Target, the intracellular iron chaperone frataxin from Bacillus subtilis: MDVFSEYLAGIADPFHRERTEEVLTWIKNKYPNLHTEIKWNQPMFTDHGTFIIGFSVSKKHLAVAPEKVTIAHVEDDIVKAGYDYTEQLIRIPWNGPVDYTLLEKMIEFNILDKADCSTFWRK

Starting binder, a 117-residue nanobody: QLQLVESGGGLVQAGGSMRLSCAASGFTEYNVVGWHRQAPGKQRELVAKIFYEFTIYDDSVKGRFTISRDNTKNTVYLQMNSLKVEDTAVYYCAADESSGDYRIRYWGQGTQVTVSS

Here is the predicted structure of the unmutated complex.
Amino acid sequence: MDVFSEYLAGIADPFHRERTEEVLTWIKNKYPNLHTEIKWNQPMFTDHGTFIIGFSVSKKHLAVAPEKVTIAHVEDDIVKAGYDYTEQLIRIPWNGPVDYTLLEKMIEFNILDKADCSTFWRK
Amino acid sequence: QLQLVESGGGLVQAGGSMRLSCAASGFTEYNVVGWHRQAPGKQRELVAKIFYEFTIYDDSVKGRFTISRDNTKNTVYLQMNSLKVEDTAVYYCAADESSGDYRIRYWGQGTQVTVSS
Repeated sequence: MDVFSEYLAGIADPFHRERTEEVLTWIKNKYPNLHTEIKWNQPMFTDHGTFIIGFSVSKKHLAVAPEKVTIAHVEDDIVKAGYDYTEQLIRIPWNGPVDYTLLEKMIEFNILDKADCSTFWRK
Repeated sequence: QLQLVESGGGLVQAGGSMRLSCAASGFTEYNVVGWHRQAPGKQRELVAKIFYEFTIYDDSVKGRFTISRDNTKNTVYLQMNSLKVEDTAVYYCAADESSGDYRIRYWGQGTQVTVSS
């Protein structure tokens, strides 16, 4: 059973649903060793029990949560992509392109940096 | 079963250079690979690790050591420059194999590096 299917079906706007499915599917295909799950009503990817990246949907954007350390690490890339962000979230507008190179950097950095992490979150 | 064999260790004068190699039975692009070392009487500690374009180094070796990976040869290297007596240790290659909820780390048998003054 695809754990994301029920979550995706709950996205009312068909354009937001299609975009979200595209992004989640792209990650599943590129990083097949990551585990997929829903926590706190958010689709997310984990590796050996540690959080790697998560997503949430709002009316204006797809929010990306890669943890605070990772946002700081890729801050220049976020600015180059033109996305709004906080210390914890990156906001990908629905009507703009998804920067897949930025997603790769965040995911791959977290896989490396958290390879020895034994907790769900960074300490 | 992933098998790792280190080579390239030996005796070197302080200030010298040495390159370690770790040959694997088969790396995938999903393996996190690293070098660790254990000096006499100390715990095994991370030296460097690599995944895709990203590398992480222990502070004691930054600027002197470089980890690199050649997937066509299933080999990871550790280039060690400006060696110090305190770099003397057995050096181990490690590779992680992740499958969803768990991770297995495979180790080589180690290669001795001795830095003389």

The site on frataxin combines a helical face, where I111 and L112 lie among charged residues such as E108, with loops carrying P32, N33, H48 and D116. The nanobody's CDR2 rests on the helix, CDR1 meets P32 and N33, and CDR3 reaches N33, D47, H48 and D116. Numbering is sequential along each chain and follows no antibody scheme.

Each round makes substitutions in the parent sequence, meaning the best design so far, and is judged against it. All structures and effects on binding are computed, and none has been tested by experiment.

## Round 1

With F51→L, S98→H and G100→L in the binder, is predicted binding tightened or loosened?

Result: Greatly loosened, so the starting design stays. In the parent, F51 lies against target E108, I111 and L112, while S98 and G100 tie CDR3 to target N33, D47 and H48 through hydrogen bonds. The variant cannot be placed reliably on frataxin, so its contacts are unknown and no single substitution can be blamed.

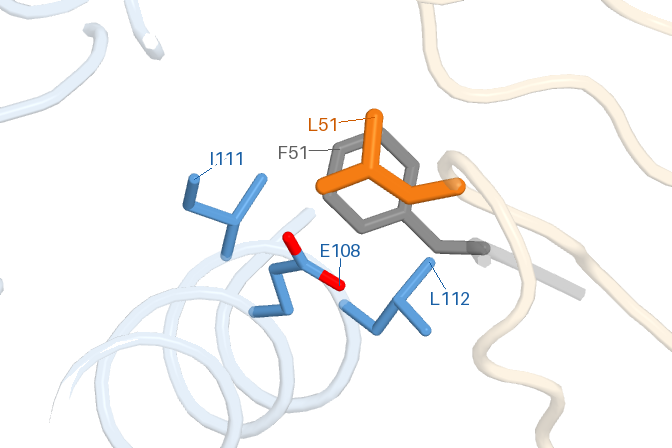
F51→L beside target E108, I111 and L112, with the old side chain gray, the new one orange and target residues blue. Throughout, dashed lines are the polar contacts of just the one model drawn; the discussion ignores those that don't recur across predictions.

## Round 2

If I56→V goes into CDR2, is the modeled complex more or less stable?

Result: Less stable, and I56 is kept. Isoleucine touches both L112 and D113 on the target helix, whereas valine, one carbon smaller, reaches only L112. Binder S98 also loses its backbone hydrogen bond to target N33. Position 56 probably needs enough length to cover this stretch of helix.

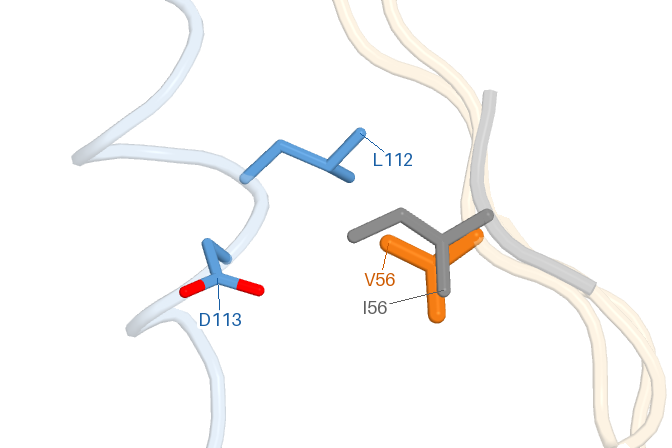
I56→V with target L112 and D113.

## Round 3

Do Y52→R and Y102→T leave predicted binding unchanged?

Result: No, it goes up slightly, and both enter the parent sequence. In CDR2, Y52 simply rests against target E108. Arginine forms a salt bridge with it and touches target Y31, though it also nears the positive target K30. Binder residue 102 only grazes target H48 either way. The charge pair is a plausible cause, but the two substitutions are not separated here.

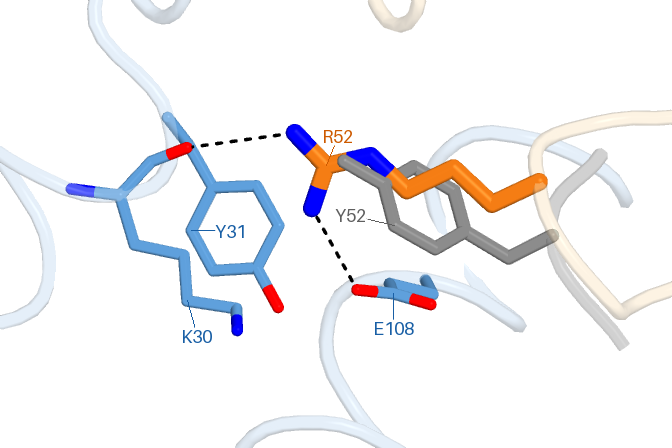
Y52→R with target K30, Y31 and E108.

## Round 4

For predicted binding, is the D101→N variant an upgrade or a downgrade?

Result: Neither; a sideways move, and D101 stays. This CDR3 aspartate skims target H35, H48 and G49. Asparagine, similar in shape but neutral, settles against H35 with no evident benefit, suggesting that the charge here matters little.

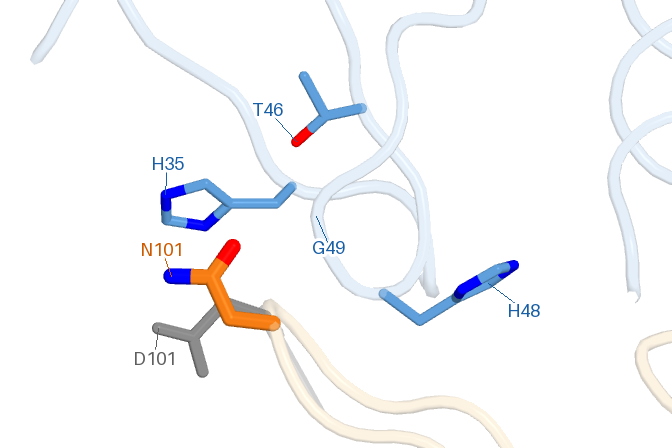
D101→N with target H35, T46, H48 and G49.

## Round 5

With F54→L, G100→E and T102→Y, is modeled binding tightened or loosened?

Result: Loosened, by the look of it, and none is kept. Binder residue 54 trades target K105 and E108 for F109 and L112. E100 gains hydrogen bonds to target H35 and G49, but binder R103 comes away from target H48, and residue 102 remains peripheral. New hydrogen bonds evidently do not guarantee a gain, and the contacts single out no culprit.

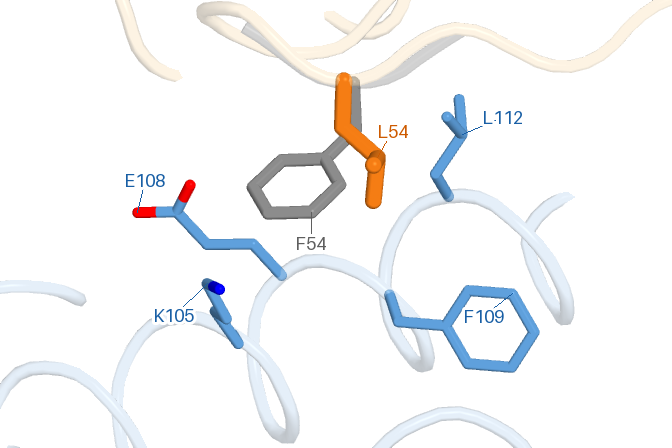
F54→L with target K105, E108, F109 and L112.

## Round 6

If F51→Y and I56→M go into CDR2, is the complex expected to be more or less stable?

Result: About equally stable, so the parent sequence stands. Tyrosine keeps an aromatic ring against target E108, I111 and L112, and methionine adds target F109 to the contacts of isoleucine. Meanwhile, binder K49 loses its salt bridge to target D116. Small gains and losses may be cancelling.

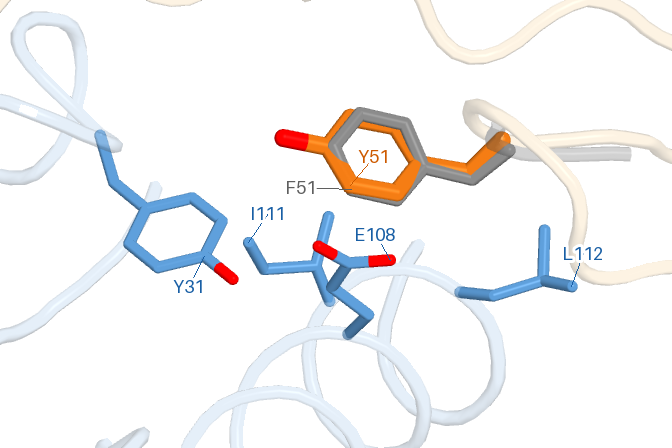
F51→Y with target Y31, E108, I111 and L112.

## Round 7

Do Y30→N and S98→T leave computed binding unchanged?

Result: No, it goes up, and both are carried forward. In CDR1, the smaller N30 keeps target P32 but lets go of N33. In CDR3, threonine preserves serine's hydrogen bond to target D47, gives up a backbone bond to N33, and nestles against D47 and H48. Its extra methyl group may improve the fit, although the credit belongs to the pair.

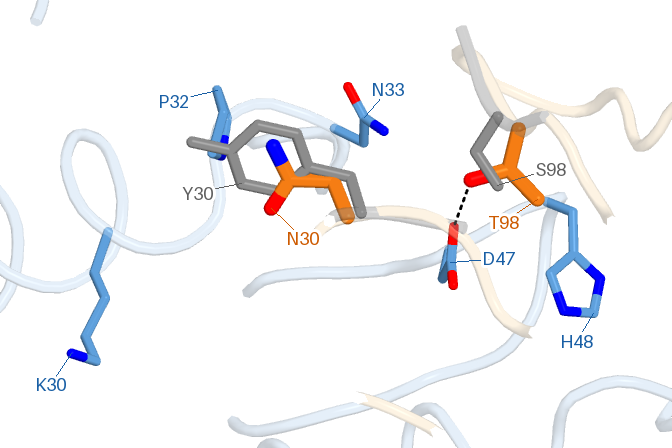
S98→T and Y30→N with target K30, P32, N33, D47 and H48.

## Round 8

Is the variant with V32→L, F54→R and G100→A a predicted upgrade or downgrade for binding?

Result: A slight upgrade, and all three join the parent sequence. Binder L32 adds target I111 to valine's contacts with L112 and A115. R54 lies along target K105 and E108 as phenylalanine does, and takes over the E108 salt bridge from binder R52. A100 touches target H35 and bonds to the backbone of G49, while glycine's backbone bond to target H48 passes to binder S99. Any of these could contribute.

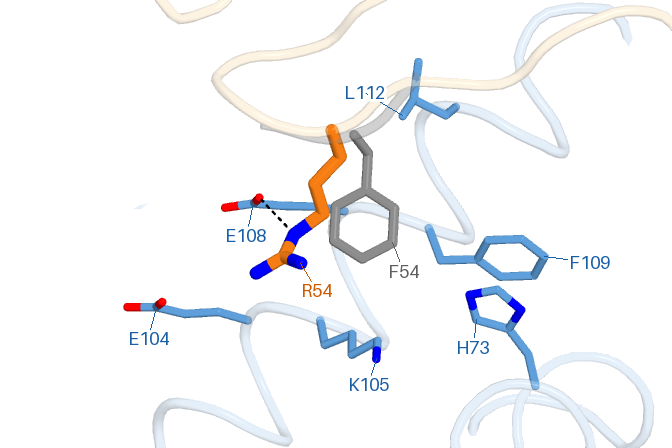
F54→R with target H73, E104, K105, E108, F109 and L112.

## Round 9

With T55→L and T98→H, does the predicted hold on frataxin tighten or loosen?

Result: Seemingly neither, and both threonines remain. Binder residue 55 hardly reaches target L112 in either form. H98 retains the hydrogen bond to target D47 and adds one to N33, shifting its packing toward that residue. Elsewhere, new polar contacts may be offset by losses, including binder F51's contact with target L112.

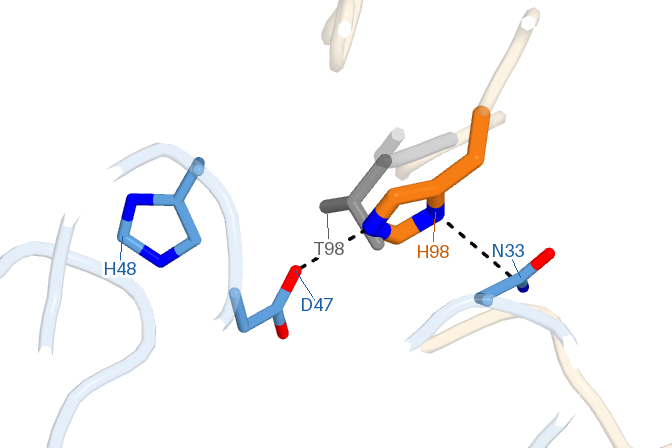
T98→H with target N33, D47 and H48.

## Round 10

If the binder takes K49→R, R54→Q and T98→S, is the modeled complex more or less stable?

Result: Less stable, so all three are dropped. R49 keeps lysine's hold on target L112 and adds a salt bridge to D116. However, neutral Q54 cannot form the salt bridge to target E108, and S98 bonds to target D47 without threonine's packing. These losses may outweigh the gain, though the bulkier R49 could carry a cost of its own.

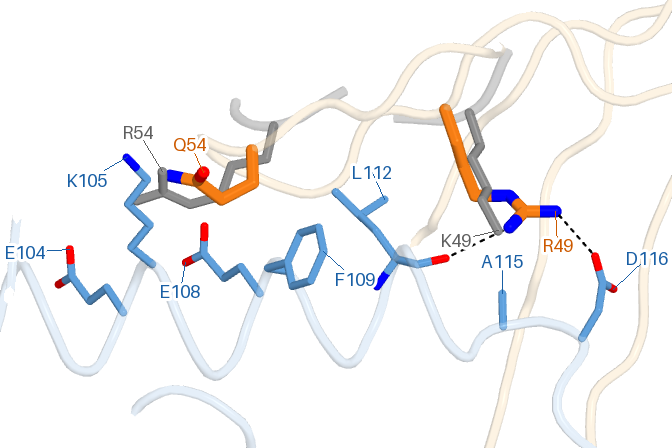
R54→Q and K49→R with target E104, K105, E108, F109, L112, A115 and D116.

## Round 11

Do A100→G and R103→I in CDR3 leave predicted binding unchanged?

Result: No, it falls sharply, and the parent sequence stays. Isoleucine still touches target H48 but cannot supply arginine's hydrogen bond to the A115 backbone or its salt bridge to D116. Glycine gives up target H35 and moves its backbone bond from G49 to H48, and binder T98 loses target D47. Since earlier parents tolerate glycine, losing the arginine is the likelier cause.

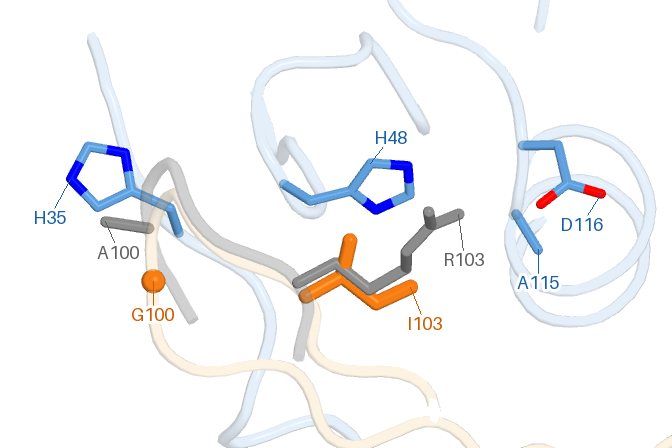
A100→G and R103→I with target H35, H48, A115 and D116.

## Round 12

For modeled binding, is I56→M alone an upgrade or a downgrade?

Result: A slight upgrade, and M56 is adopted. Both side chains touch target F109, L112 and D113, so the contacts do not explain the difference. The longer, more flexible methionine may fit the helix a little better, an advantage not seen alongside F51→Y in the earlier parent of round 6.

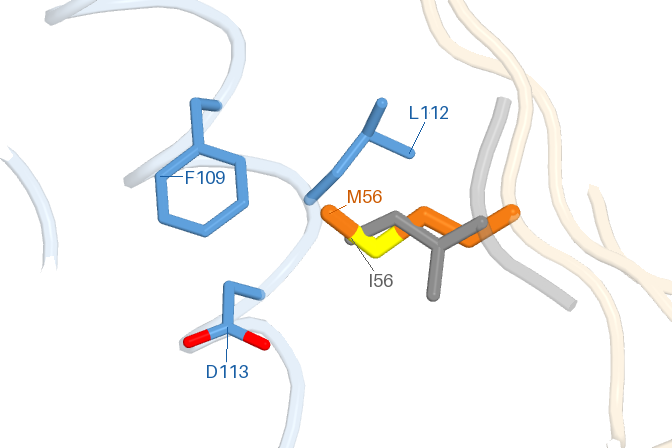
I56→M with target F109, L112 and D113.

## Round 13

With T102→Y alone, is predicted binding tightened or loosened?

Result: Seemingly neither, and T102 stays. Small or aromatic, this CDR3 side chain only brushes target H48. That indifference suggests that Y52→R accounts for the small gain in round 3.

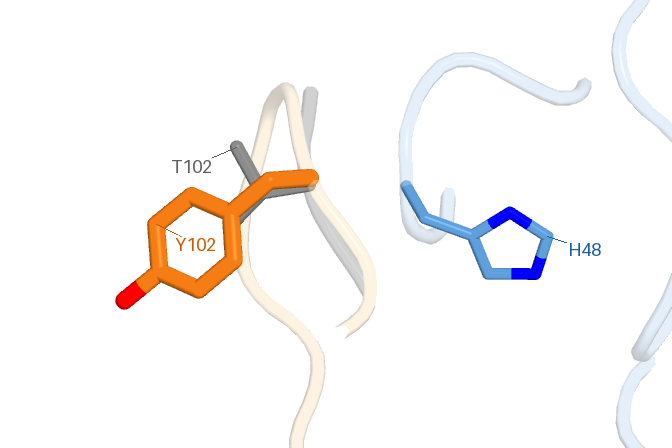
T102→Y with target H48.

## Round 14

If F51→W, R103→L and R105→H go into the binder, is the computed complex more or less stable?

Result: Far less stable, and none is retained. No dependable binding arrangement emerges, so only the parent's contacts offer clues. Both arginines pair with target D116, a role that leucine and a mostly neutral histidine are ill suited to fill. Tryptophan may also crowd the space that F51 occupies among target Y31, E108, I111 and L112.

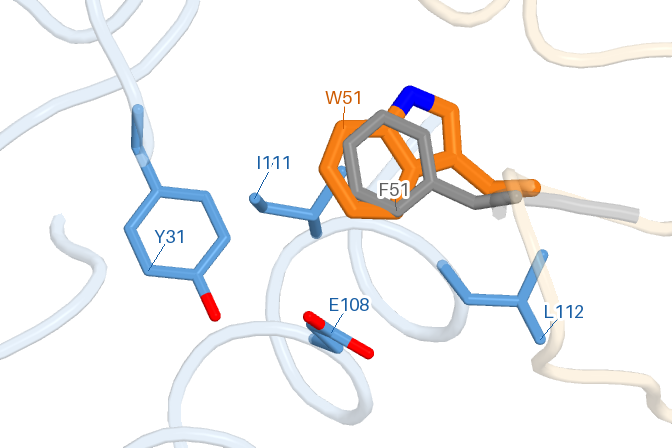
F51→W with target Y31, E108, I111 and L112.

## Round 15

Do N30→E and D101→Q leave modeled binding unchanged?

Result: No, it drops steeply, so the parent sequence stands. Binder N30 rests on target P32 and N33, whereas glutamate scarcely reaches N33. Residue 101 stays at the fringe, but binder F51 loses target Y31 and T98 loses its packing against target D47 and H48. A negative charge may suit position 30 poorly, though a contribution from Q101 cannot be excluded.

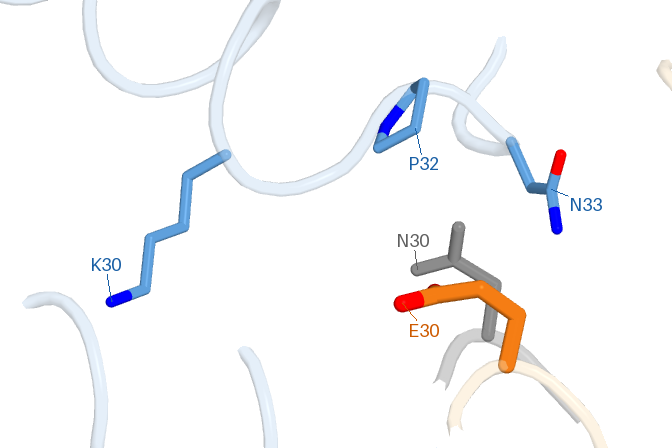
N30→E with target K30, P32 and N33.

## Round 16

For predicted binding, is the variant with R54→F and A100→P an upgrade or a downgrade?

Result: A large downgrade, and it is set aside. F54 still lies against target K105 and E108 but forms no salt bridge. P100 keeps target H35 yet loses the backbone bond to G49, and binder T98 separates from target D47. Earlier parents carry F54, so suspicion falls mainly on proline, which lacks a backbone NH and restricts the shape of the loop.

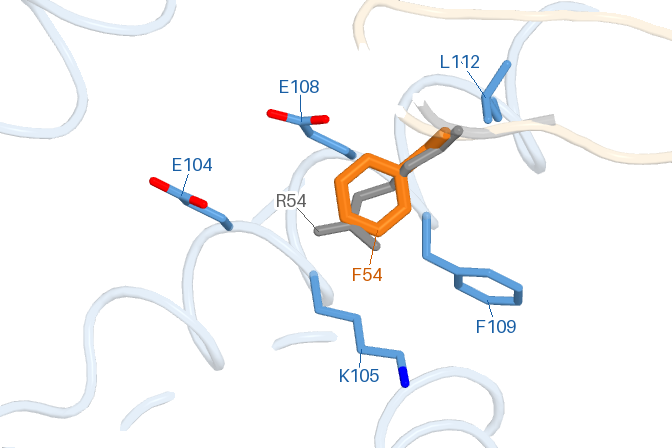
R54→F with target E104, K105, E108, F109 and L112.

## Round 17

With R52→E, is binding expected to tighten or loosen?

Result: It is expected to loosen greatly, and R52 stays. Arginine touches target Y31 and donates a hydrogen bond to the backbone of target K30, despite that lysine's positive charge. Glutamate loses both contacts and sits against target E108, acid beside acid. Repulsion and the lost contacts probably act together.

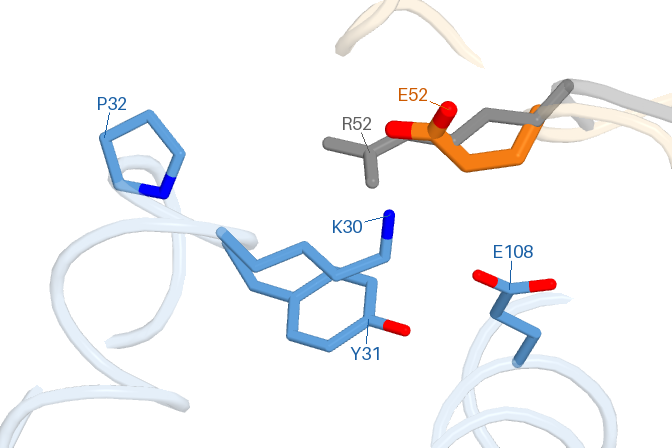
R52→E with target K30, Y31, P32 and E108.

## Round 18

Do N30→Y, T98→S and S99→T leave predicted binding unchanged?

Result: Yes, essentially, and the parent sequence is retained. Y30 keeps target P32 and exchanges contact with N33 for a hydrogen bond to the K30 backbone. S98 still bonds to target D47 but loses threonine's packing, and T99 preserves the backbone bond to target H48. Binder R103 switches its salt bridge from target D116 to D47. These exchanges appear to balance.

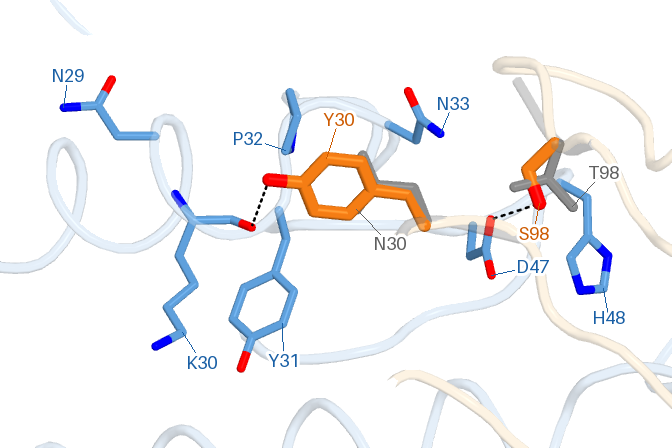
N30→Y and T98→S with target N29, K30, Y31, P32, N33, D47 and H48.

## The design and the site

The best-ranked design is the variant from round 12: QLQLVESGGGLVQAGGSMRLSCAASGFTENNLVGWHRQAPGKQRELVAKIFRERTMYDDSVKGRFTISRDNTKNTVYLQMNSLKVEDTAVYYCAADETSADTRIRYWGQGTQVTVSS

It differs from the start by Y30→N, V32→L, Y52→R, F54→R, I56→M, S98→T, G100→A and Y102→T. It is predicted to bind far better, and its interface is modeled with confidence.

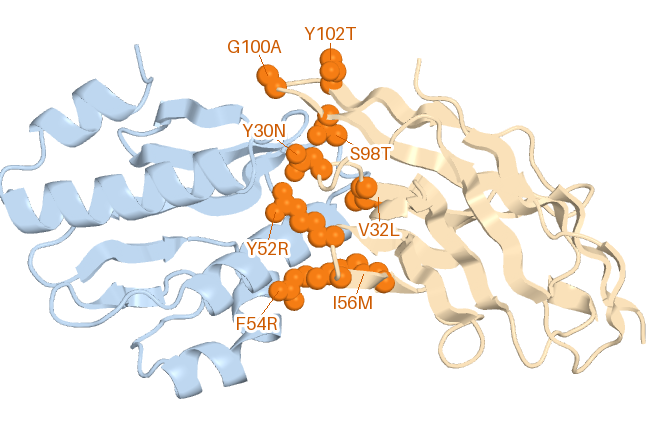
The whole final complex, with frataxin pale blue, the nanobody pale orange and side chains that differ from the start as orange spheres.

Along the target helix, the predictions favor hydrophobic cover for F109, I111 and L112: leucine at binder position 32, a phenylalanine-sized ring at 51 and a long side chain such as methionine at 56, with binder K49 bonding to the L112 backbone. They also favor positive charge near the target's acids, with arginines at 52 and 54 around E108 and at 103 and 105 facing D116.

In CDR3, the models prefer a hydrogen-bonding residue such as threonine at 98 for target D47, and a backbone at 99 and 100 that can pair with target H48 and G49. A neutral residue at binder position 30 suits target P32, while 55 and 102 appear tolerant.

The predictions argue most directly against an acid at 52 and against shortening 56. On the evidence of combined substitutions, they also discourage glutamate at 30, proline at 100 and replacing the arginines that face target D116.